# Tuning a minibinder against a MYCBP2-like ligase

The target is E3 ubiquitin-protein ligase MYCBP2-like, from Acropora.

Target sequence: MSQKEFATFVVDSNILNMQEIVNMIKHYSKVLASPLPYLQSPRIGALRRFCRFKDFNGTGSWVYNNGEPDSLILSVDEDISLHGVQHFGCEGCVYTVSMEIKDKTTNLSLVKKSGTYCSEKDSDGMYYGFDVLIDVPVILESGKRYEIRSMISGPQSWFGAKGQTPINFEGLNFTFSRSESPNNCTSETGGQFAVFLFTHSG

Starting binder: SRPLTEAEEEVVRIITRAMSRAAATGDPDAGLFEIAKGVVEIFRTFYRAGLSYEETLASIRFLRRAARDSPPYMRDFLAILEGFLQ

In silico complex, binder last:
Amino acid sequence: MSQKEFATFVVDSNILNMQEIVNMIKHYSKVLASPLPYLQSPRIGALRRFCRFKDFNGTGSWVYNNGEPDSLILSVDEDISLHGVQHFGCEGCVYTVSMEIKDKTTNLSLVKKSGTYCSEKDSDGMYYGFDVLIDVPVILESGKRYEIRSMISGPQSWFGAKGQTPINFEGLNFTFSRSESPNNCTSETGGQFAVFLFTHSG
Amino acid sequence: SRPLTEAEEEVVRIITRAMSRAAATGDPDAGLFEIAKGVVEIFRTFYRAGLSYEETLASIRFLRRAARDSPPYMRDFLAILEGFLQ
Repeated sequence: MSQKEFATFVVDSNILNMQEIVNMIKHYSKVLASPLPYLQSPRIGALRRFCRFKDFNGTGSWVYNNGEPDSLILSVDEDISLHGVQHFGCEGCVYTVSMEIKDKTTNLSLVKKSGTYCSEKDSDGMYYGFDVLIDVPVILESGKRYEIRSMISGPQSWFGAKGQTPINFEGLNFTFSRSESPNNCTSETGGQFAVFLFTHSG
Repeated sequence: SRPLTEAEEEVVRIITRAMSRAAATGDPDAGLFEIAKGVVEIFRTFYRAGLSYEETLASIRFLRRAARDSPPYMRDFLAILEGFLQ
């Protein structure tokens, strides 16, 4: 594609030109028999939730004042689409969160989600927290390591204890480990990130 | 080995969303359409960041090196982007 064609492509692209773009994608892609990511991605099943902790510690126990993110590494033995992560809070409290999900092998940042969240009693009534939902779910590839990093601002919160790793949930094996990056003490045994919300074909 | 630029960071996230949207369609033609929308969004991202044609090509080539150990969807998408500029 020439420089002039490139400038036209960038400026004049619209929905009516999309078939031409599709045809170019087919031209530059690997042979059609090669699985495209959309053919290998988990097909959408029901939204699933699981908590990684067996125990919870109450109000005022987890602090956000050292400038470090809460970080956790996860991997799963089959492809999933991650929809969000439940964070801990405290009753009646509001939190500002900037969450990032990174591919640990390449250090590429796949997702950024920022927002302000009201902490609510968990549906099982054991602690307080809030779901940080990703705008477009992210595909996590089987066996790859991903890092969840959240910069959290707000009052001291609940936190989890007796974290489980590995954990088998409905035939899927999740593995959690402590991040080697600067971290607000979240680890596979304790800290932030209670519930993982995901879909899996199956 | 340099850090990614802000535009490059956004491009990685656009690819991630485009492939997730494509997977969610369950239909090859609709999926290719989602990928095509991602391609347009990426080139506009570089353009709005002020990159020339040559700078855009160099940035895509850098991203391909940075992503060499990424999942196939990331590597293949970046290869397609480079193909558009050949």

All structures and binding outcomes here are computed predictions, not measurements.

## Helices 1 and 2

Problem: The first candidate mutates binder Ser20 to Tyr and Ala23 to Ser, both in helix 1. Ser20 hydrogen-bonds to the backbone of target Pro137, while Ala23 grazes target Tyr38, Ser41 and Ile139. How would the pair change engagement?

Solution: Predicted engagement weakens sharply, and the starting design remains the current lead. No reliable binding arrangement emerges, and neither mutation can be blamed alone.

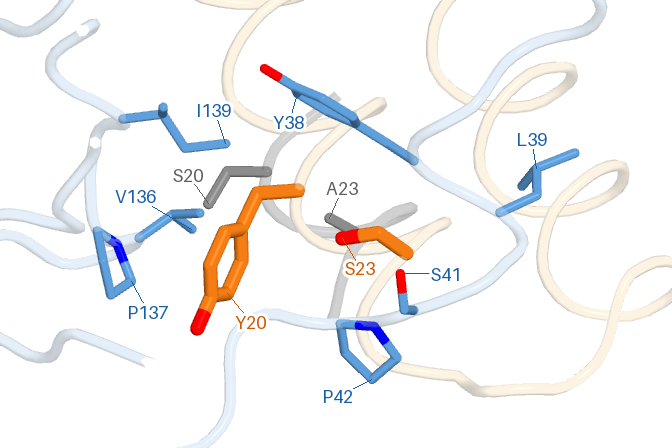
Ser20 to Tyr and Ala23 to Ser near target Tyr38, Pro137 and Ile139, with old side chains gray, new ones orange and target residues blue. Throughout, dashed lines are the polar contacts of just the one model drawn; the text follows the consensus of the predictions, so the two can differ.

Problem: Binder Val12, in helix 1, rests against target Leu108, and Ala36, in helix 2, against target Ile21. Do Val12 to Tyr and Ala36 to Ile make a weaker binder?

Solution: Yes, a far weaker one is predicted, with no settled placement. Both mutations add bulk, so crowding at either site is plausible.

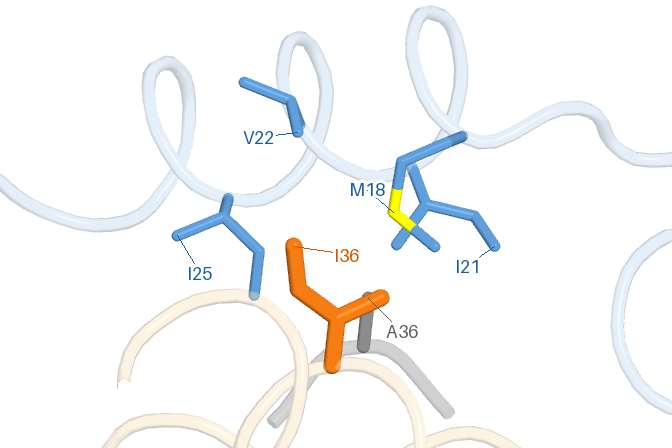
Ala36 to Ile beside target Met18, Ile21, Val22 and Ile25.

Problem: Binder Thr16, in helix 1, touches target Leu110 and Val138, while Phe33, in helix 2, meets target Met18. What do Thr16 to Val and Phe33 to Arg do to affinity?

Solution: They greatly reduce predicted affinity, leaving the complex uncertain. Charged arginine may suit the greasy methionine poorly, but the pair doesn't isolate that effect.

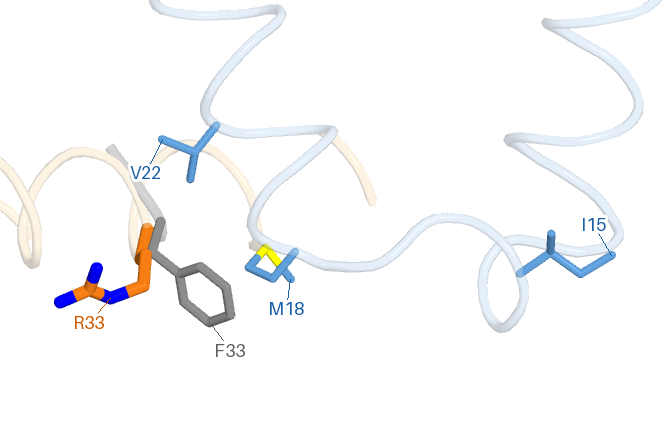
Phe33 to Arg near target Ile15, Met18 and Val22.

## Helix 1 and the target's Val138–Ile139 strand

Problem: Binder Ala23 only brushes target Tyr38, Ser41 and Ile139. Does Ala23 to His compromise recognition?

Solution: No, predicted recognition improves, and this candidate becomes the current lead. His23 packs against target Pro42 and Ile139, suggesting that its ring spans a gap that alanine's methyl group cannot.

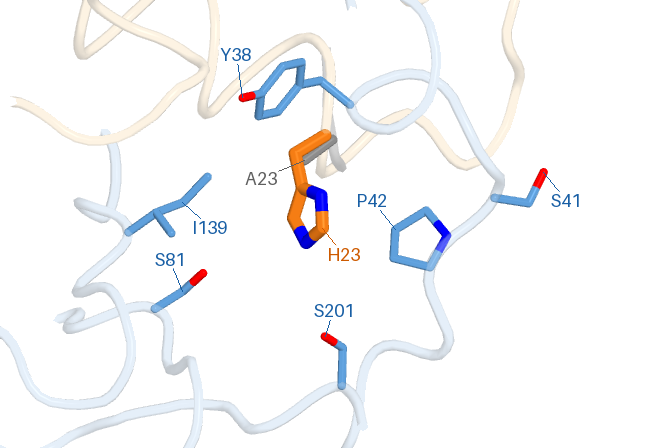
Ala23 to His among target Tyr38, Pro42, Ile139 and Ser201.

Problem: Binder Thr16 sits against target Leu110 and Val138. How would Thr16 to Val alone change engagement?

Solution: Modelled engagement becomes much weaker, with no dependable structure for the complex. Valine nearly matches threonine's shape but replaces its hydroxyl with a methyl. The hydroxyl may therefore matter, although the contacts don't show why.

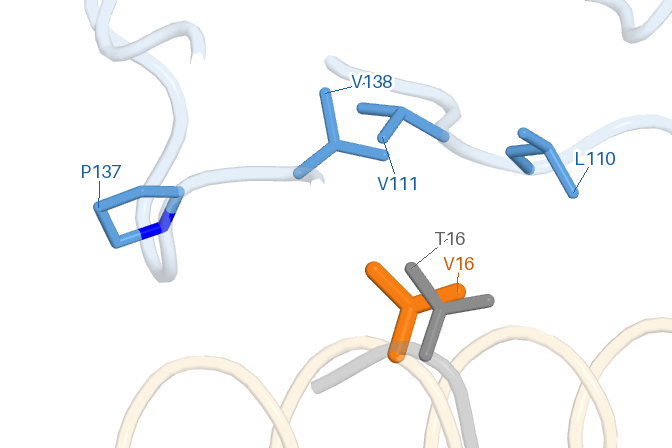
Thr16 to Val near target Leu110 and Val138.

Problem: This candidate pairs binder Thr16 to Val with Asp76 to Trp, in helix 4. Thr16 contacts target Leu110 and Val138, and Asp76 contacts target Leu32. Is the result a weaker binder?

Solution: Yes, it is predicted to be weaker than the current lead. Val16 keeps the same partners, while Trp76 reaches target Ile25 and Pro37 and hydrogen-bonds to target Ser29. Helix 1 gains contacts, but binder Pro71 loses target Lys144 and binder Ile80 loses target Ile25. The setback is milder than with Val16 alone, so tryptophan may partly compensate.

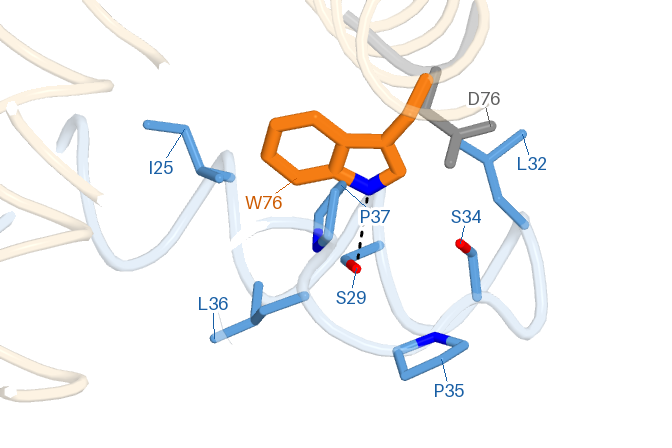
Asp76 to Trp near target Ile25, Ser29, Leu32 and Pro37.

## Helix 2 and the target's N-terminal helices

Problem: Binder Ala36 meets target Ile21, and binder Phe43 nestles against target Phe6, Phe9 and Val10. What do Ala36 to Trp and Phe43 to Leu do to affinity?

Solution: Computed affinity drops steeply, and the binder finds no convincing position. Tryptophan may be too large, leucine may cover the aromatic patch less well, or both.

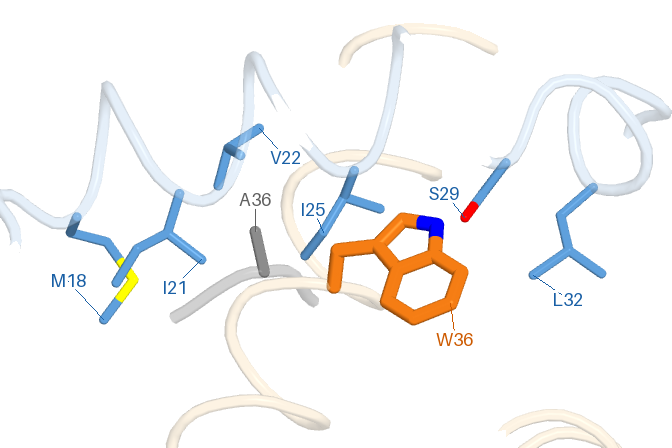
Ala36 to Trp beside target Met18, Ile21 and Ile25.

Problem: Binder Phe43 presents its ring to target Phe6, Phe9 and Val10. Does Phe43 to Glu compromise recognition?

Solution: Yes, severely in the prediction, which yields no trustworthy complex. The likely cost is losing aromatic packing while pushing a negative charge into a hydrophobic patch.

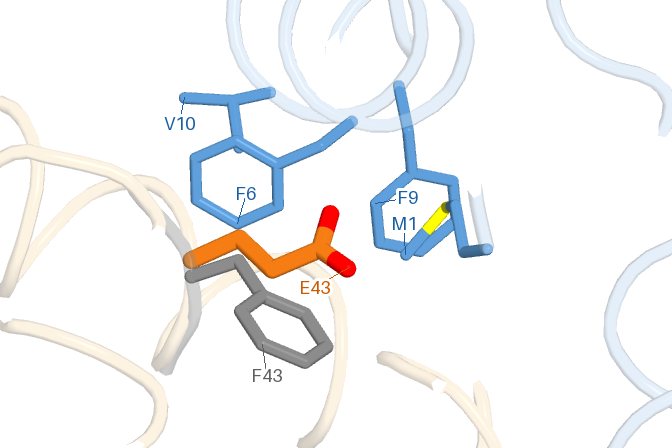
Phe43 to Glu, overlaid on the earlier design's pose, near target Phe6, Phe9 and Val10.

## Helices 1 and 4

Problem: Binder Arg13 hydrogen-bonds to target Ser109 and lies along target Leu110, Val111 and Lys112. Binder Tyr73, in helix 4, touches target Tyr38. How would Arg13 to Lys and Tyr73 to Leu change engagement?

Solution: Expected engagement is far weaker, and the binder's placement becomes unclear. Lysine keeps the charge but lacks arginine's reach and hydrogen-bonding geometry, while leucine gives up an aromatic ring. Either loss could be responsible.

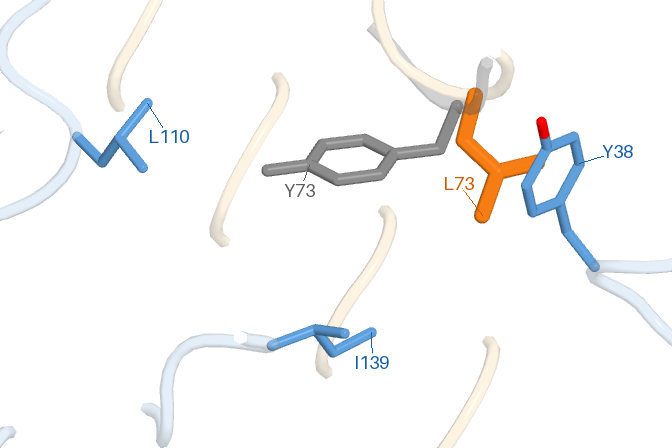
Tyr73 to Leu, overlaid on the earlier design's pose, near target Tyr38, Leu110 and Ile139.

Problem: Binder Ser20 hydrogen-bonds to the backbone of target Pro137, and binder Asp76 leans on target Leu32. Do Ser20 to Tyr and Asp76 to Trp make a weaker binder?

Solution: Not weaker; predicted to be stronger, in fact, so both join His23 in the current lead. Tyr20 trades the hydrogen bond for packing against target Ile44, Ser81, Val136 and Pro137, while Trp76 settles onto target Ile25 and Leu36. Binder His23, Val39 and Ala79 also pick up target Ile44, Ile21 and Leu32, respectively.

Large rings probably cover these mostly nonpolar surfaces better than small polar groups do, though neither mutation earns sole credit. Each appears earlier in a losing pair, so a poor combination need not rule out its parts.

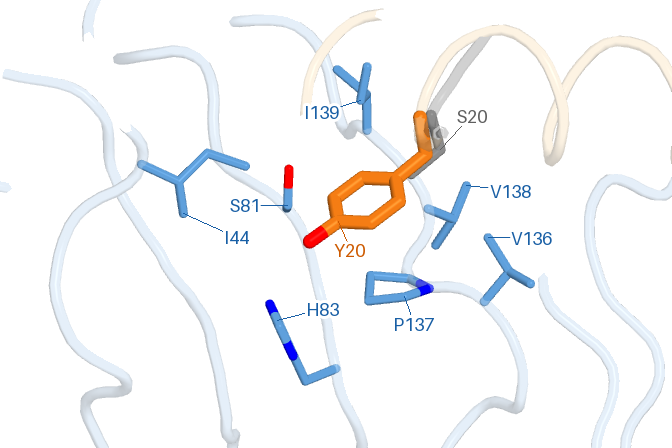
Ser20 to Tyr among target Ile44, Ser81, Val136 and Pro137.

Problem: Binder Met74, in helix 4, makes only glancing contact with target Leu110. What does Met74 to Ile do to affinity?

Solution: It reduces predicted affinity. Ile74 still just skims Leu110, but binder Val39 loses target Ile21, and binder Arg44 loses its hydrogen bond to the backbone of target Val10. Branched isoleucine may disturb the binder's own packing and shift helix 2.

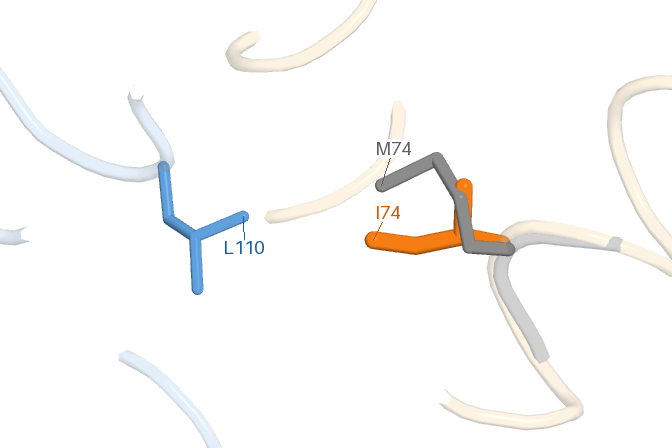
Met74 to Ile beside target Leu110.

## The loop before helix 4 and other helix contacts

Problem: Binder Lys37, in helix 2, lies against target Met18, and the backbone of binder Asp69, in the loop, hydrogen-bonds to target Lys144. Do Lys37 to Trp and Asp69 to Glu compromise recognition?

Solution: Yes, modelled recognition suffers badly. Both contacts survive, Glu69 reaches target Thr105, and new backbone hydrogen bonds form with target Tyr38. However, binder Tyr20, Leu32 and Val39 lose target Ile44, Leu39 and Ile21, respectively. That lost packing may outweigh the gains, though the contacts don't clearly explain so large a drop.

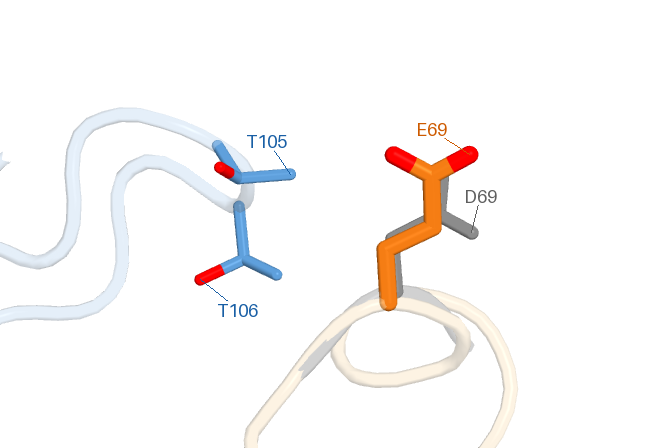
Asp69 to Glu near target Thr105 and Thr106.

Problem: Binder Ala24, in helix 1, scarcely reaches target Ile44. How would Ala24 to Leu change engagement?

Solution: It greatly weakens predicted engagement, and no clear binding mode remains. Leucine may not fit, since a light contact doesn't guarantee spare room.

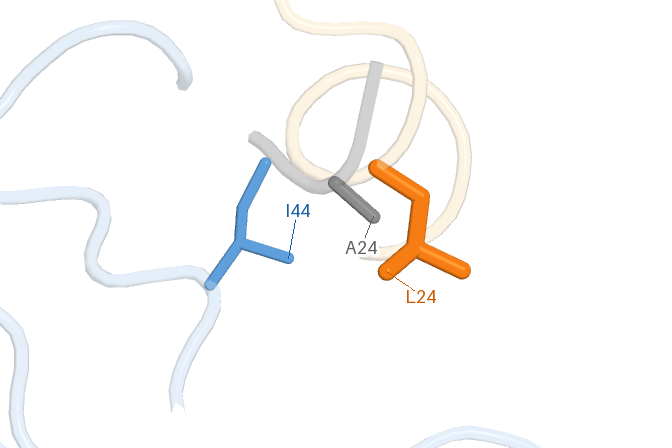
Ala24 to Leu beside target Ile44.

Problem: In the binder's loop, Ser70 lightly touches target Asp103, Thr106, Leu108 and Lys144. Does Ser70 to Arg make a weaker binder?

Solution: Yes, much weaker by prediction, with no credible docked structure. Arginine could in principle pair with Asp103, but it may be too long for this site or be repelled by Lys144.

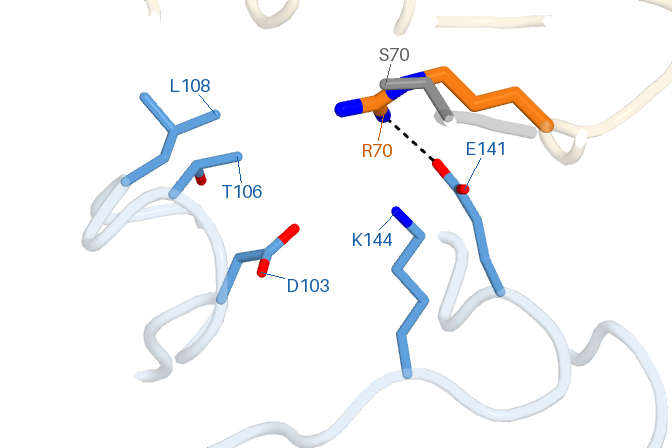
Ser70 to Arg among target Asp103, Thr106, Leu108 and Lys144.

Problem: Binder Ile35, in helix 2, presses on target Ile25, while binder Pro72, at the start of helix 4, grazes target Glu141. What do Ile35 to Leu and Pro72 to Ala do to affinity?

Solution: They raise predicted affinity, and both enter the current lead. Leu35 eases away from Ile25, the Ala72 backbone hydrogen-bonds to Glu141, and binder Ser70 gains a hydrogen bond to target Asp103. Alanine supplies the backbone NH that proline lacks, which may explain the gain, but the two mutations are not tested separately.

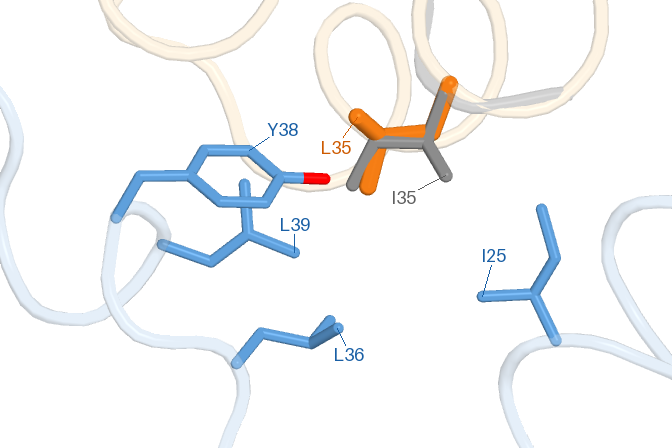
Ile35 to Leu near target Ile25, Leu36, Tyr38 and Leu39.

## The whole interface

The best design carries Ser20 to Tyr, Ala23 to His, Ile35 to Leu, Pro72 to Ala and Asp76 to Trp. Its interface is modelled with confidence, and it is predicted to bind far better than the starting design.

Final binder: SRPLTEAEEEVVRIITRAMYRAHATGDPDAGLFELAKGVVEIFRTFYRAGLSYEETLASIRFLRRAARDSPAYMRWFLAILEGFLQ

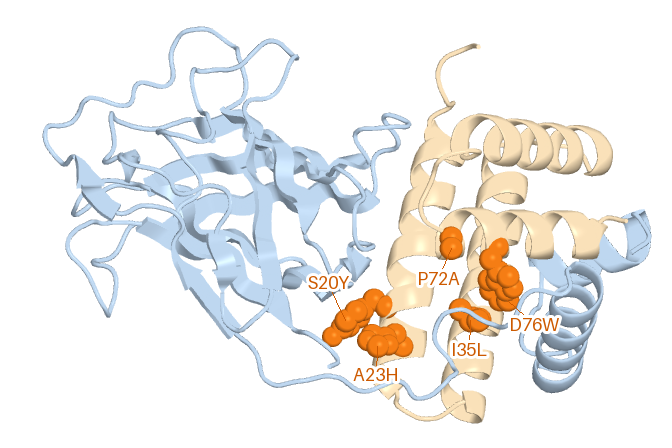
The final complex, with the target pale blue, the binder pale orange and the mutated side chains as orange spheres.

The predictions favor hydrophobic coverage of the target's N-terminal helices: binder Phe43 against target Phe6 and Phe9, and binder Trp76, Ile80 and Phe84 around target Ile25. On helix 1, they favor rings at binder positions 20 and 23, facing the target's Val136 to Ile139 stretch, with Arg13 and Thr16 retained beside target Leu110. Around the binder's loop, they favor small hydrogen-bonding residues, with Ser70 meeting target Asp103 and the Ala72 backbone meeting target Glu141.

On the binder, the predictions disfavor glutamate at 43, valine at 16, isoleucine at 74, and bulky replacements at 24 or 70. Enlarging Ala36 also looks risky, although that evidence comes only from paired mutations.